# Editing an antibody Fv against a PemK/MazF family toxin

The target is a type II toxin-antitoxin system PemK/MazF family toxin from Pseudomonadota: MKRGEVYRYNYLWGHEAERGEESGRKIRRVCLMMEVNGWLYLFPISSRVPRPAEPGTERIYEIIPETERRRVGLGADKTSHLVLDDYNRVRPDELYDFESTTPVGTFSSRFLEKVARRFLEAMRERRPIAGLSRR

The starting Fv: VH: EVQLQQSGAELVKAGASVKLSCPASGLDPDDNSSHWVKQRPEQGLEWIGRIFLGSGTTKFDPKFQGKATITADTSSNTAYLQLSSLTSEDTAVYYCARDTEFGLEYWGQGTTLTVSS VL: DIQMTQSSSSFSVSLGDRVTITCKATEDLIIFIAWYQQKPGSAPRLLISGASLRATGVPSRFSGSGSGKDYTLSITSLQTEDVATYYCQQEFDVPKTFGGGTKLEIK

A model of the two together, with the target as the first chain:
Amino acid sequence: MKRGEVYRYNYLWGHEAERGEESGRKIRRVCLMMEVNGWLYLFPISSRVPRPAEPGTERIYEIIPETERRRVGLGADKTSHLVLDDYNRVRPDELYDFESTTPVGTFSSRFLEKVARRFLEAMRERRPIAGLSRR
Amino acid sequence: EVQLQQSGAELVKAGASVKLSCPASGLDPDDNSSHWVKQRPEQGLEWIGRIFLGSGTTKFDPKFQGKATITADTSSNTAYLQLSSLTSEDTAVYYCARDTEFGLEYWGQGTTLTVSS
Amino acid sequence: DIQMTQSSSSFSVSLGDRVTITCKATEDLIIFIAWYQQKPGSAPRLLISGASLRATGVPSRFSGSGSGKDYTLSITSLQTEDVATYYCQQEFDVPKTFGGGTKLEIK
């Protein structure tokens, strides 16, 4: 598994976990953006950005450019977002929620620079980010 | 508060082995990795390797394969560095450090190893 | 293995100077690089991560920049406590190599 690879994964959103849900509602594409301390950080791709839990706050995301959408098998005419304020992290030896460990595609290094920088800046600024440790 | 308290200085004869320890407090062993860094007198920093304490999984710089062994005891939150077949080139300060999403945020004070003939 | 080159091994500096330290990687790191400060007799201290993000308690006169293969640590208005050796480290791949270091010395 390498940075920038996109996988089909049972993603659990932070707001779903707060309601007591223990698994995601569907399989969705996720980006493996970073590896830190042996955790693989998986960020969800969504056609719609979920509403913020607190009114007056803004979600952190990047619109995926058409050229990047083609790299990961997303529809050419549909807007897709890489959400950066919600993630699941997994250990490399505990990949239970992956539909397959074969990537469906890989984002470019240029796009990864942009999204990795935005995520780390949000973390440093202590912006609201929902992170879950999955088995 | 995070603290890494490395074991004390060592004077060891060439050809022997040594095992250095780095107990930590204030960190969850499942949430971080332990790294070892070598610094010879008046020289730069050399990354030796790291271990994930929970799984025991290691990675090394190829220069240290066969020289260094890294182990951990998750229950005591302690990482260990063992060096074998010691030579004068192994005389150095050895640091342990713990990694976060922001790099090596937490460092031990260093252990001085002197290898005598 | 990724090699990290700091172009200068030392600088002679004066208090109040603006100092720029560079680090070049043999491969694209995206932004996965950190900078450390080390004073004699002490362990290294994390200054900058993710190319540009200051660690907690690091004064604002320290800044980092760069992407790809080329990275810079800048110190504005140099203070006496900034006299140290500075290292870059790539965190992109194992082995997580350090640069050779750049030592600041007072003129």

Numbering runs sequentially along each chain. Binder residues are labelled VH or VL, and unlabelled residues belong to the target. All structures and binding changes here are computed, with no laboratory measurement behind them.

The site spans a helical stretch from Ser109 to Arg124, strand residues including Met34, Val36 and Arg89, and loop residues Arg3, Asn37, Gly38 and Arg91. VH gathers around Asn37 and reaches Met123, while VL lies along the helix and meets Arg3. Each variant is compared with the baseline, the best design so far.

## VH Glu101 to Phe and VL Ser52 to Phe

This pair is predicted to boost binding greatly. In CDR-H3, VH Phe101 rests against Val36 and Met123, as the glutamate did, but brings no charge to these nonpolar neighbours. In CDR-L2, VL Ser52 had no stable partner, whereas the ring lies against Arg117, Leu120, Glu121 and Arg124. VH Phe102 also shifts from Met123 and Arg124 to Met34 and Val36. Better nonpolar burial is a plausible cause, though neither edit is isolated. Both enter the baseline.

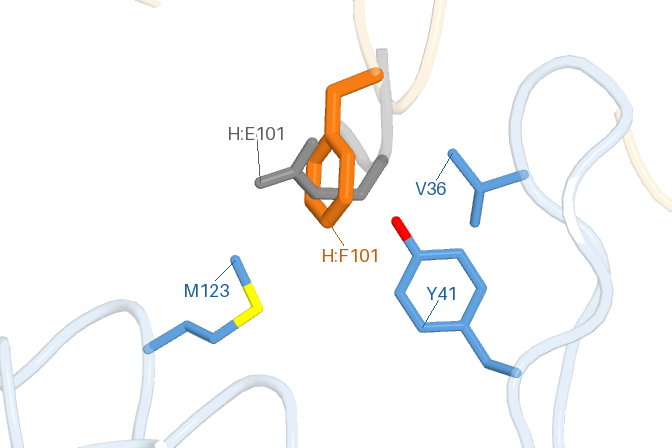
VH Glu101 to Phe near Val36, Tyr41 and Met123, with the old side chain gray, the new one orange and target residues blue. These views use one predicted model apiece and draw its polar contacts as dashes; the text counts only contacts that most of the models share.

## VL Leu53 to Tyr

Predicted binding is reduced. The tyrosine keeps this CDR-L2 position's contacts with Leu120 and Arg124, reaches Glu121 and hydrogen-bonds to the Arg117 backbone. However, VL Phe52 loses Leu120 and Glu121, suggesting that the adjacent rings compete for space. VH Asp30 also loses its bond to Arg91.

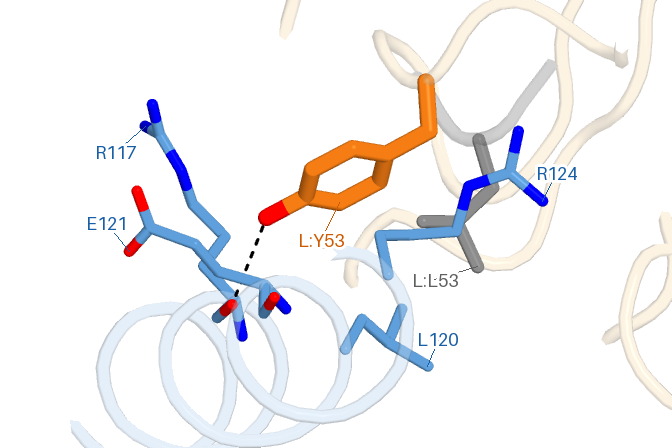
VL Leu53 to Tyr with Arg117, Leu120, Glu121 and Arg124.

## VH Asp31 to Phe and VL Leu53 to Glu

The variant ranks far worse, and its placement is too uncertain to read new contacts. The edits remove a CDR-H1 salt bridge to Arg89 and put a charge where leucine met Leu120. Either could be costly.

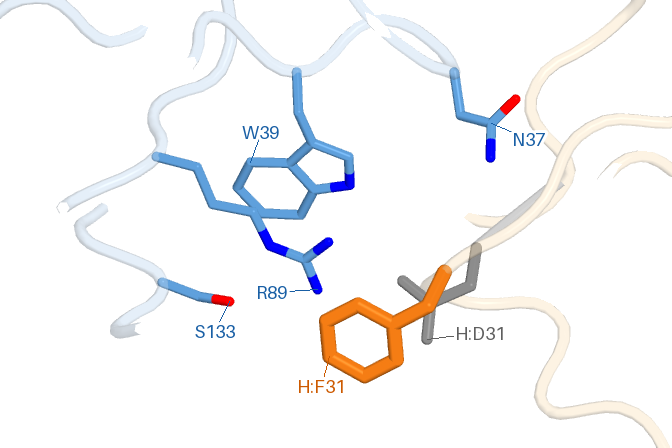
VH Asp31 to Phe with Asn37, Trp39, Arg89 and Ser133.

## VH Phe101 to Trp and VL Phe32 to Val

Together these are expected to reduce affinity. Tryptophan extends its reach to Met34, Tyr41 and Phe119, but VH Phe102 loses Met34, Val36 and Leu120. In CDR-L1, valine only grazes Arg3, where VL Phe32 touched both Arg3 and Met34. Crowding in CDR-H3, the missing VL ring or both may be responsible.

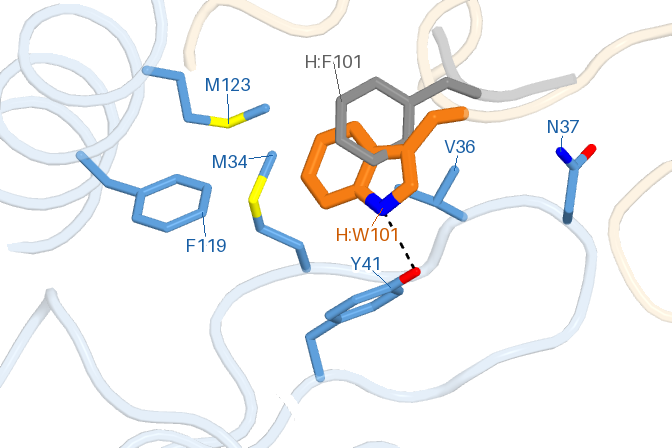
VH Phe101 to Trp among Met34, Val36, Asn37, Tyr41, Phe119 and Met123.

## VH Phe101 to Gly and VH Phe102 to Ala

Predicted binding falls sharply. Glycine merely brushes Val36 and Asn37, and alanine has no lasting contact. Removing both rings presumably leaves the nonpolar patch of Met34, Val36, Leu120 and Met123 poorly covered.

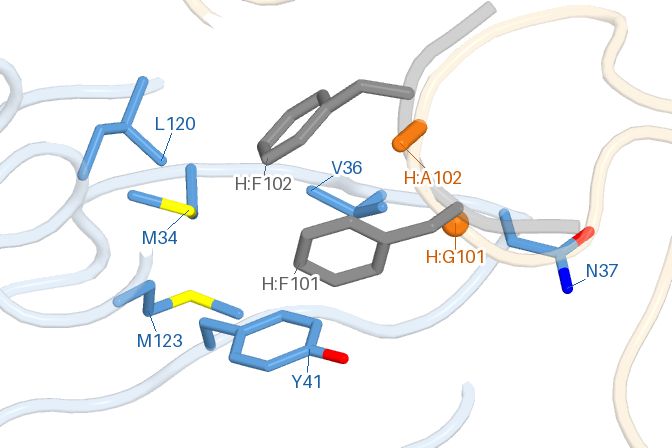
VH Phe101 to Gly and VH Phe102 to Ala with Met34, Val36, Asn37, Tyr41, Leu120 and Met123.

## VH Phe101 to Asp and VH Phe102 to Ile

This combination is predicted to impair binding severely. Isoleucine retains the contacts with Met34, Val36 and Leu120, while aspartate loses Met123 and hardly reaches Val36. The short, charged side chain is the likelier culprit, although the edits are not separated.

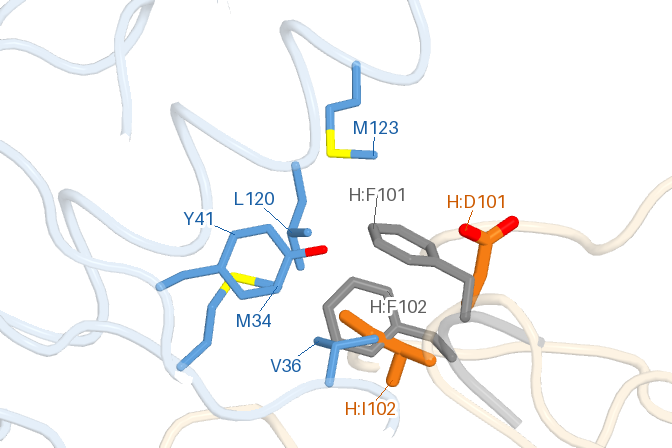
VH Phe101 to Asp and VH Phe102 to Ile with Met34, Val36, Tyr41, Leu120 and Met123.

## VH Ser33 to Ala and VL Phe92 to Arg

The pair ranks worse. In CDR-H1, alanine keeps the backbone hydrogen bond to Asn37 but loses the one made by serine's hydroxyl. In CDR-L3, arginine preserves the contacts with Arg3 but sets a positive charge beside it. Both changes could contribute.

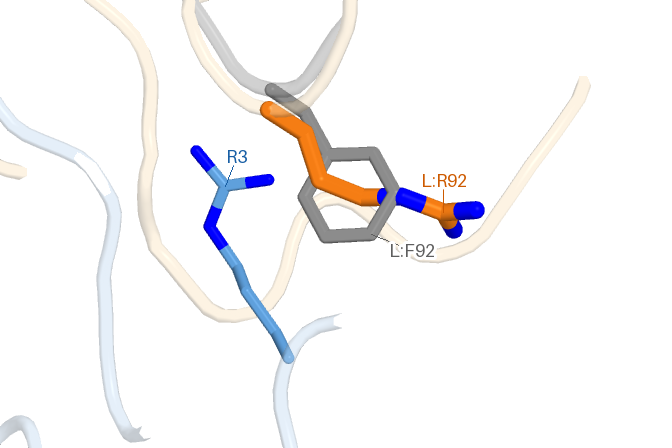
VL Phe92 to Arg beside Arg3.

## VL Glu91 to Asp

Predicted binding is essentially unchanged. A glancing CDR-L3 contact with Arg3 becomes a backbone hydrogen bond, with no evident benefit, and the edit is not kept.

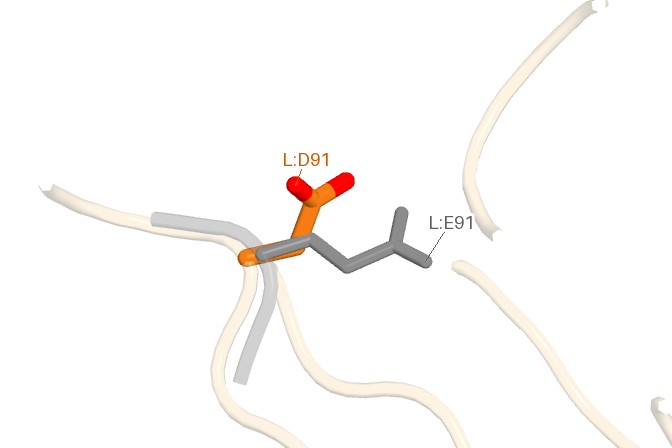
VL Glu91 to Asp, with no target residue near enough to draw.

## VH Phe101 to Tyr

Adding this hydroxyl is predicted to diminish binding. The ring loses Met123 and only skims Val36, Asn37 and Tyr41, while VL Leu53 loses Leu120. A polar tip appears to sit poorly in this nonpolar patch.

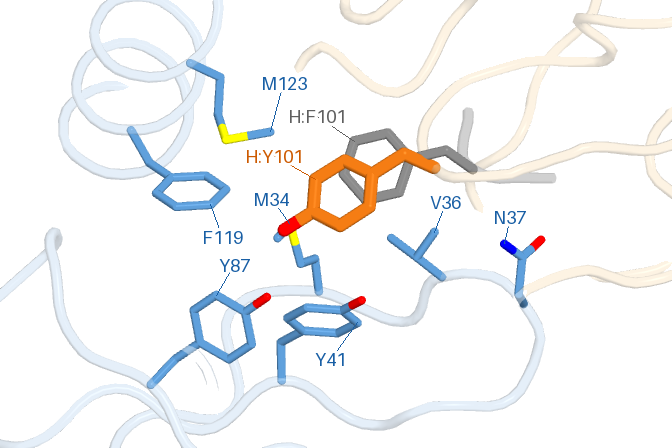
VH Phe101 to Tyr among Met34, Val36, Asn37, Tyr41, Tyr87, Phe119 and Met123.

## VL Leu53 to Lys

Lysine is expected to reduce affinity. It keeps Arg124 but gives up Leu120, probably because a flexible, charged chain covers a leucine less well than a branched, nonpolar one.

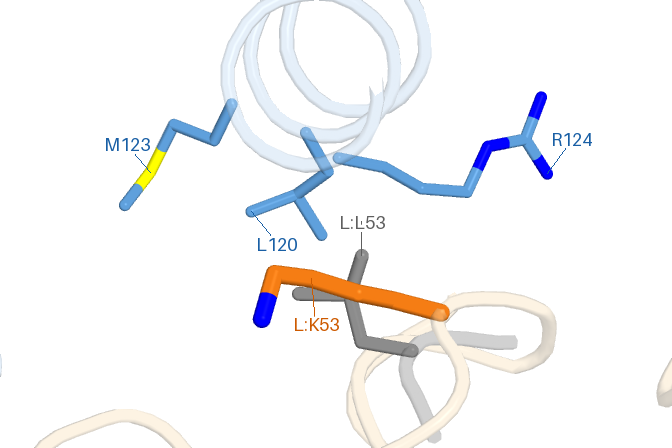
VL Leu53 to Lys with Leu120, Met123 and Arg124.

## VH Asp99 to Gln

Glutamine is predicted to improve binding. Old and new residues both link CDR-H3 to Asn37 by a backbone hydrogen bond, so the contacts do not explain the gain. The edit joins the baseline.

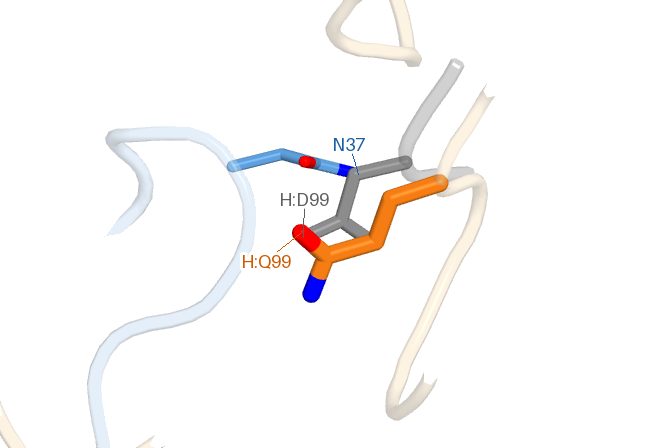
VH Asp99 to Gln beside Asn37.

## VL Phe92 to Glu

This variant ranks worse. Glutamate stays against Arg3 and forms a salt bridge, but the backbone hydrogen bond disappears. With the earlier arginine variant, this hints that an aromatic face suits Arg3 better than either charge.

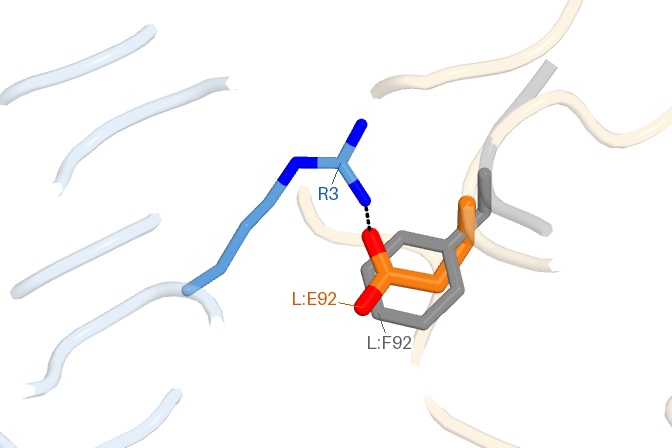
VL Phe92 to Glu beside Arg3.

## VL Ala51 to Val and VL Ala55 to Glu

Predicted binding stays about level. Neither CDR-L2 alanine engaged the target. Valine now brushes Arg117, and glutamate finds no partner. The VH Asp31 bond to Asn37 and the VL Ile31 contact with Glu113 lapse without clear net cost. Both alanines stay.

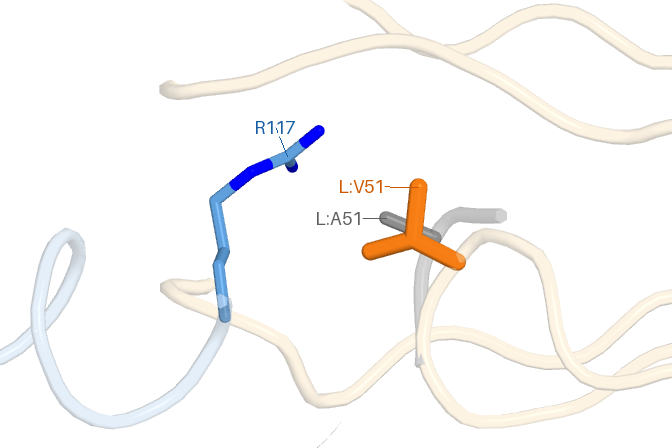
VL Ala51 to Val near Arg117.

## VH Phe101 to Tyr and VL Phe52 to Ser

These edits are predicted to diminish binding greatly. Tyrosine holds Met123 but loses Met34 and Val36. Serine replaces the ring's broad helix contact with a backbone hydrogen bond to Arg124. Tyrosine alone cost less on the previous baseline, which suggests that VL Phe52 matters in its own right.

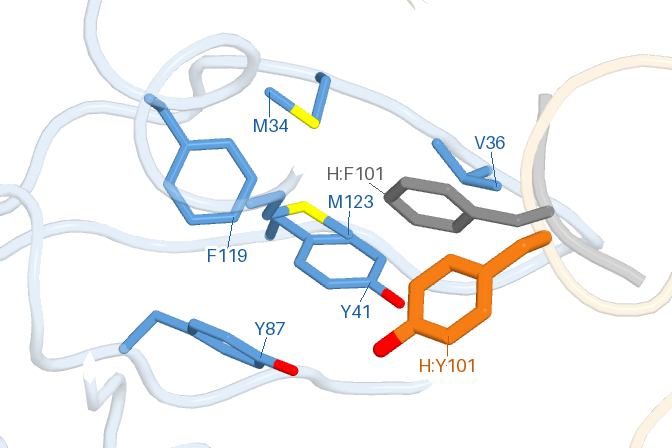
VH Phe101 to Tyr among Met34, Val36, Tyr41, Tyr87, Phe119 and Met123.

## VL Asp28 to Ser and VL Leu53 to His

Predicted binding is reduced. Serine removes a CDR-L1 negative charge near Glu113, which should be favorable, but makes no contact itself. Histidine, like lysine, keeps Arg124 and loses Leu120, a likely source of the decline. The VH Asp31 bond to Asn37 also goes.

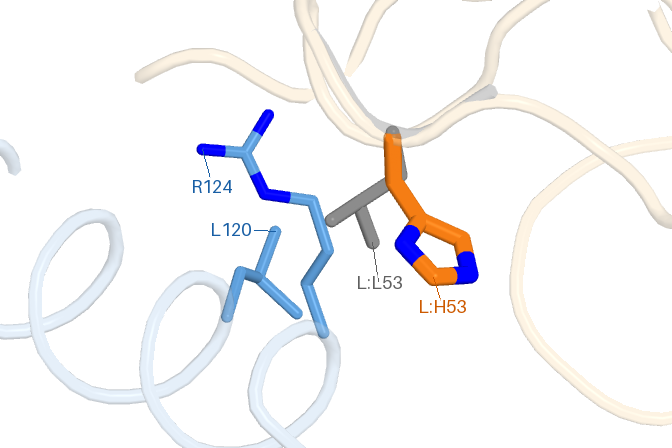
VL Leu53 to His with Leu120 and Arg124.

## VL Ile31 to Val

The variant ranks about the same. The shorter CDR-L1 side chain retains Glu113 but loses Ala116, Arg117 and Leu120, so those contacts apparently contribute little. Isoleucine is kept.

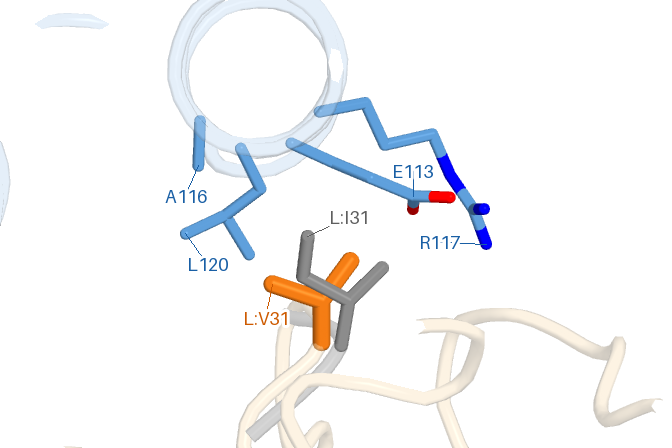
VL Ile31 to Val with Glu113, Ala116, Arg117 and Leu120.

## VH Asn32 to Arg

Little change in affinity is expected. Both residues make only marginal contact with Asn37 from CDR-H1, and a new contact between VH Phe101 and Tyr41 brings no clear gain. The edit is not adopted.

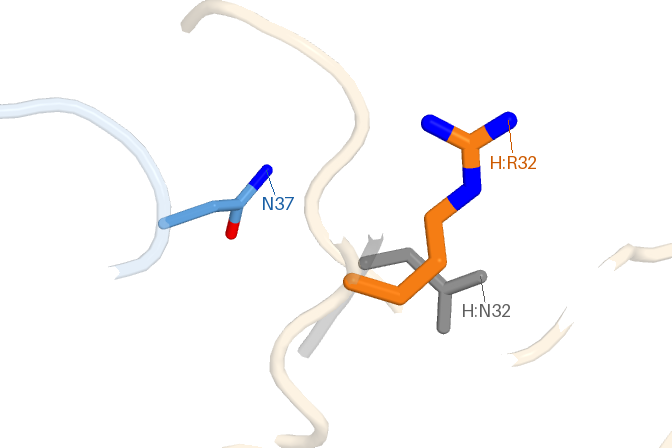
VH Asn32 to Arg near Asn37.

## The resulting design

The best design carries VH Asp99 to Gln, VH Glu101 to Phe and VL Ser52 to Phe. It ranks far better than the start, with a confidently predicted interface.

Its sequence: VH: EVQLQQSGAELVKAGASVKLSCPASGLDPDDNSSHWVKQRPEQGLEWIGRIFLGSGTTKFDPKFQGKATITADTSSNTAYLQLSSLTSEDTAVYYCARQTFFGLEYWGQGTTLTVSS VL: DIQMTQSSSSFSVSLGDRVTITCKATEDLIIFIAWYQQKPGSAPRLLISGAFLRATGVPSRFSGSGSGKDYTLSITSLQTEDVATYYCQQEFDVPKTFGGGTKLEIK

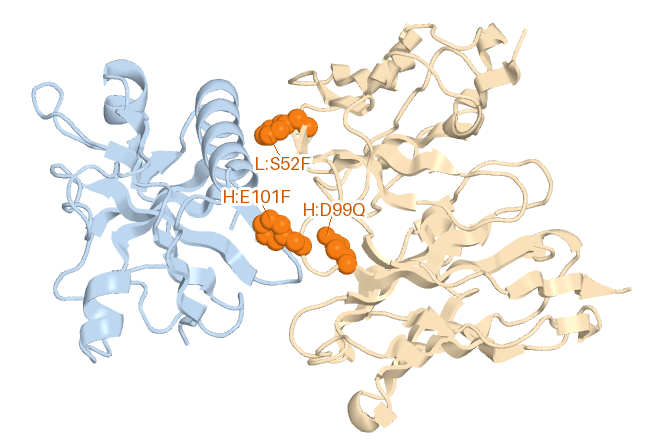
The whole final complex, with the target pale blue, the binder pale orange and side chains that differ from the start as orange spheres.

## What this target wants

The predictions favor nonpolar cover over Met34, Val36, Leu120 and Met123. Phenylalanine is the best residue tried at VH 101, with VH Phe102 as its bulky neighbour. Along the helix, they favor VL Phe52 across Arg117, Leu120, Glu121 and Arg124, flanked by VL Leu53, which no replacement matches.

Around Asn37, the favored design is polar: VH Ser33 and VH Gln99 supply hydrogen bonds, while VH Asp31 pairs with Arg89. Near Arg3 it keeps VL Phe32 and VL Phe92. Evidence for VH 31, 33 and 102 and VL 32 comes only from paired edits.

The predictions argue against small, charged or hydroxyl-bearing residues at VH 101, polar or larger residues at VL 53, and charge at VL 92. They also caution against adding bulk that displaces a well-seated neighbour, or assuming that a new hydrogen bond or salt bridge will repay what it replaces.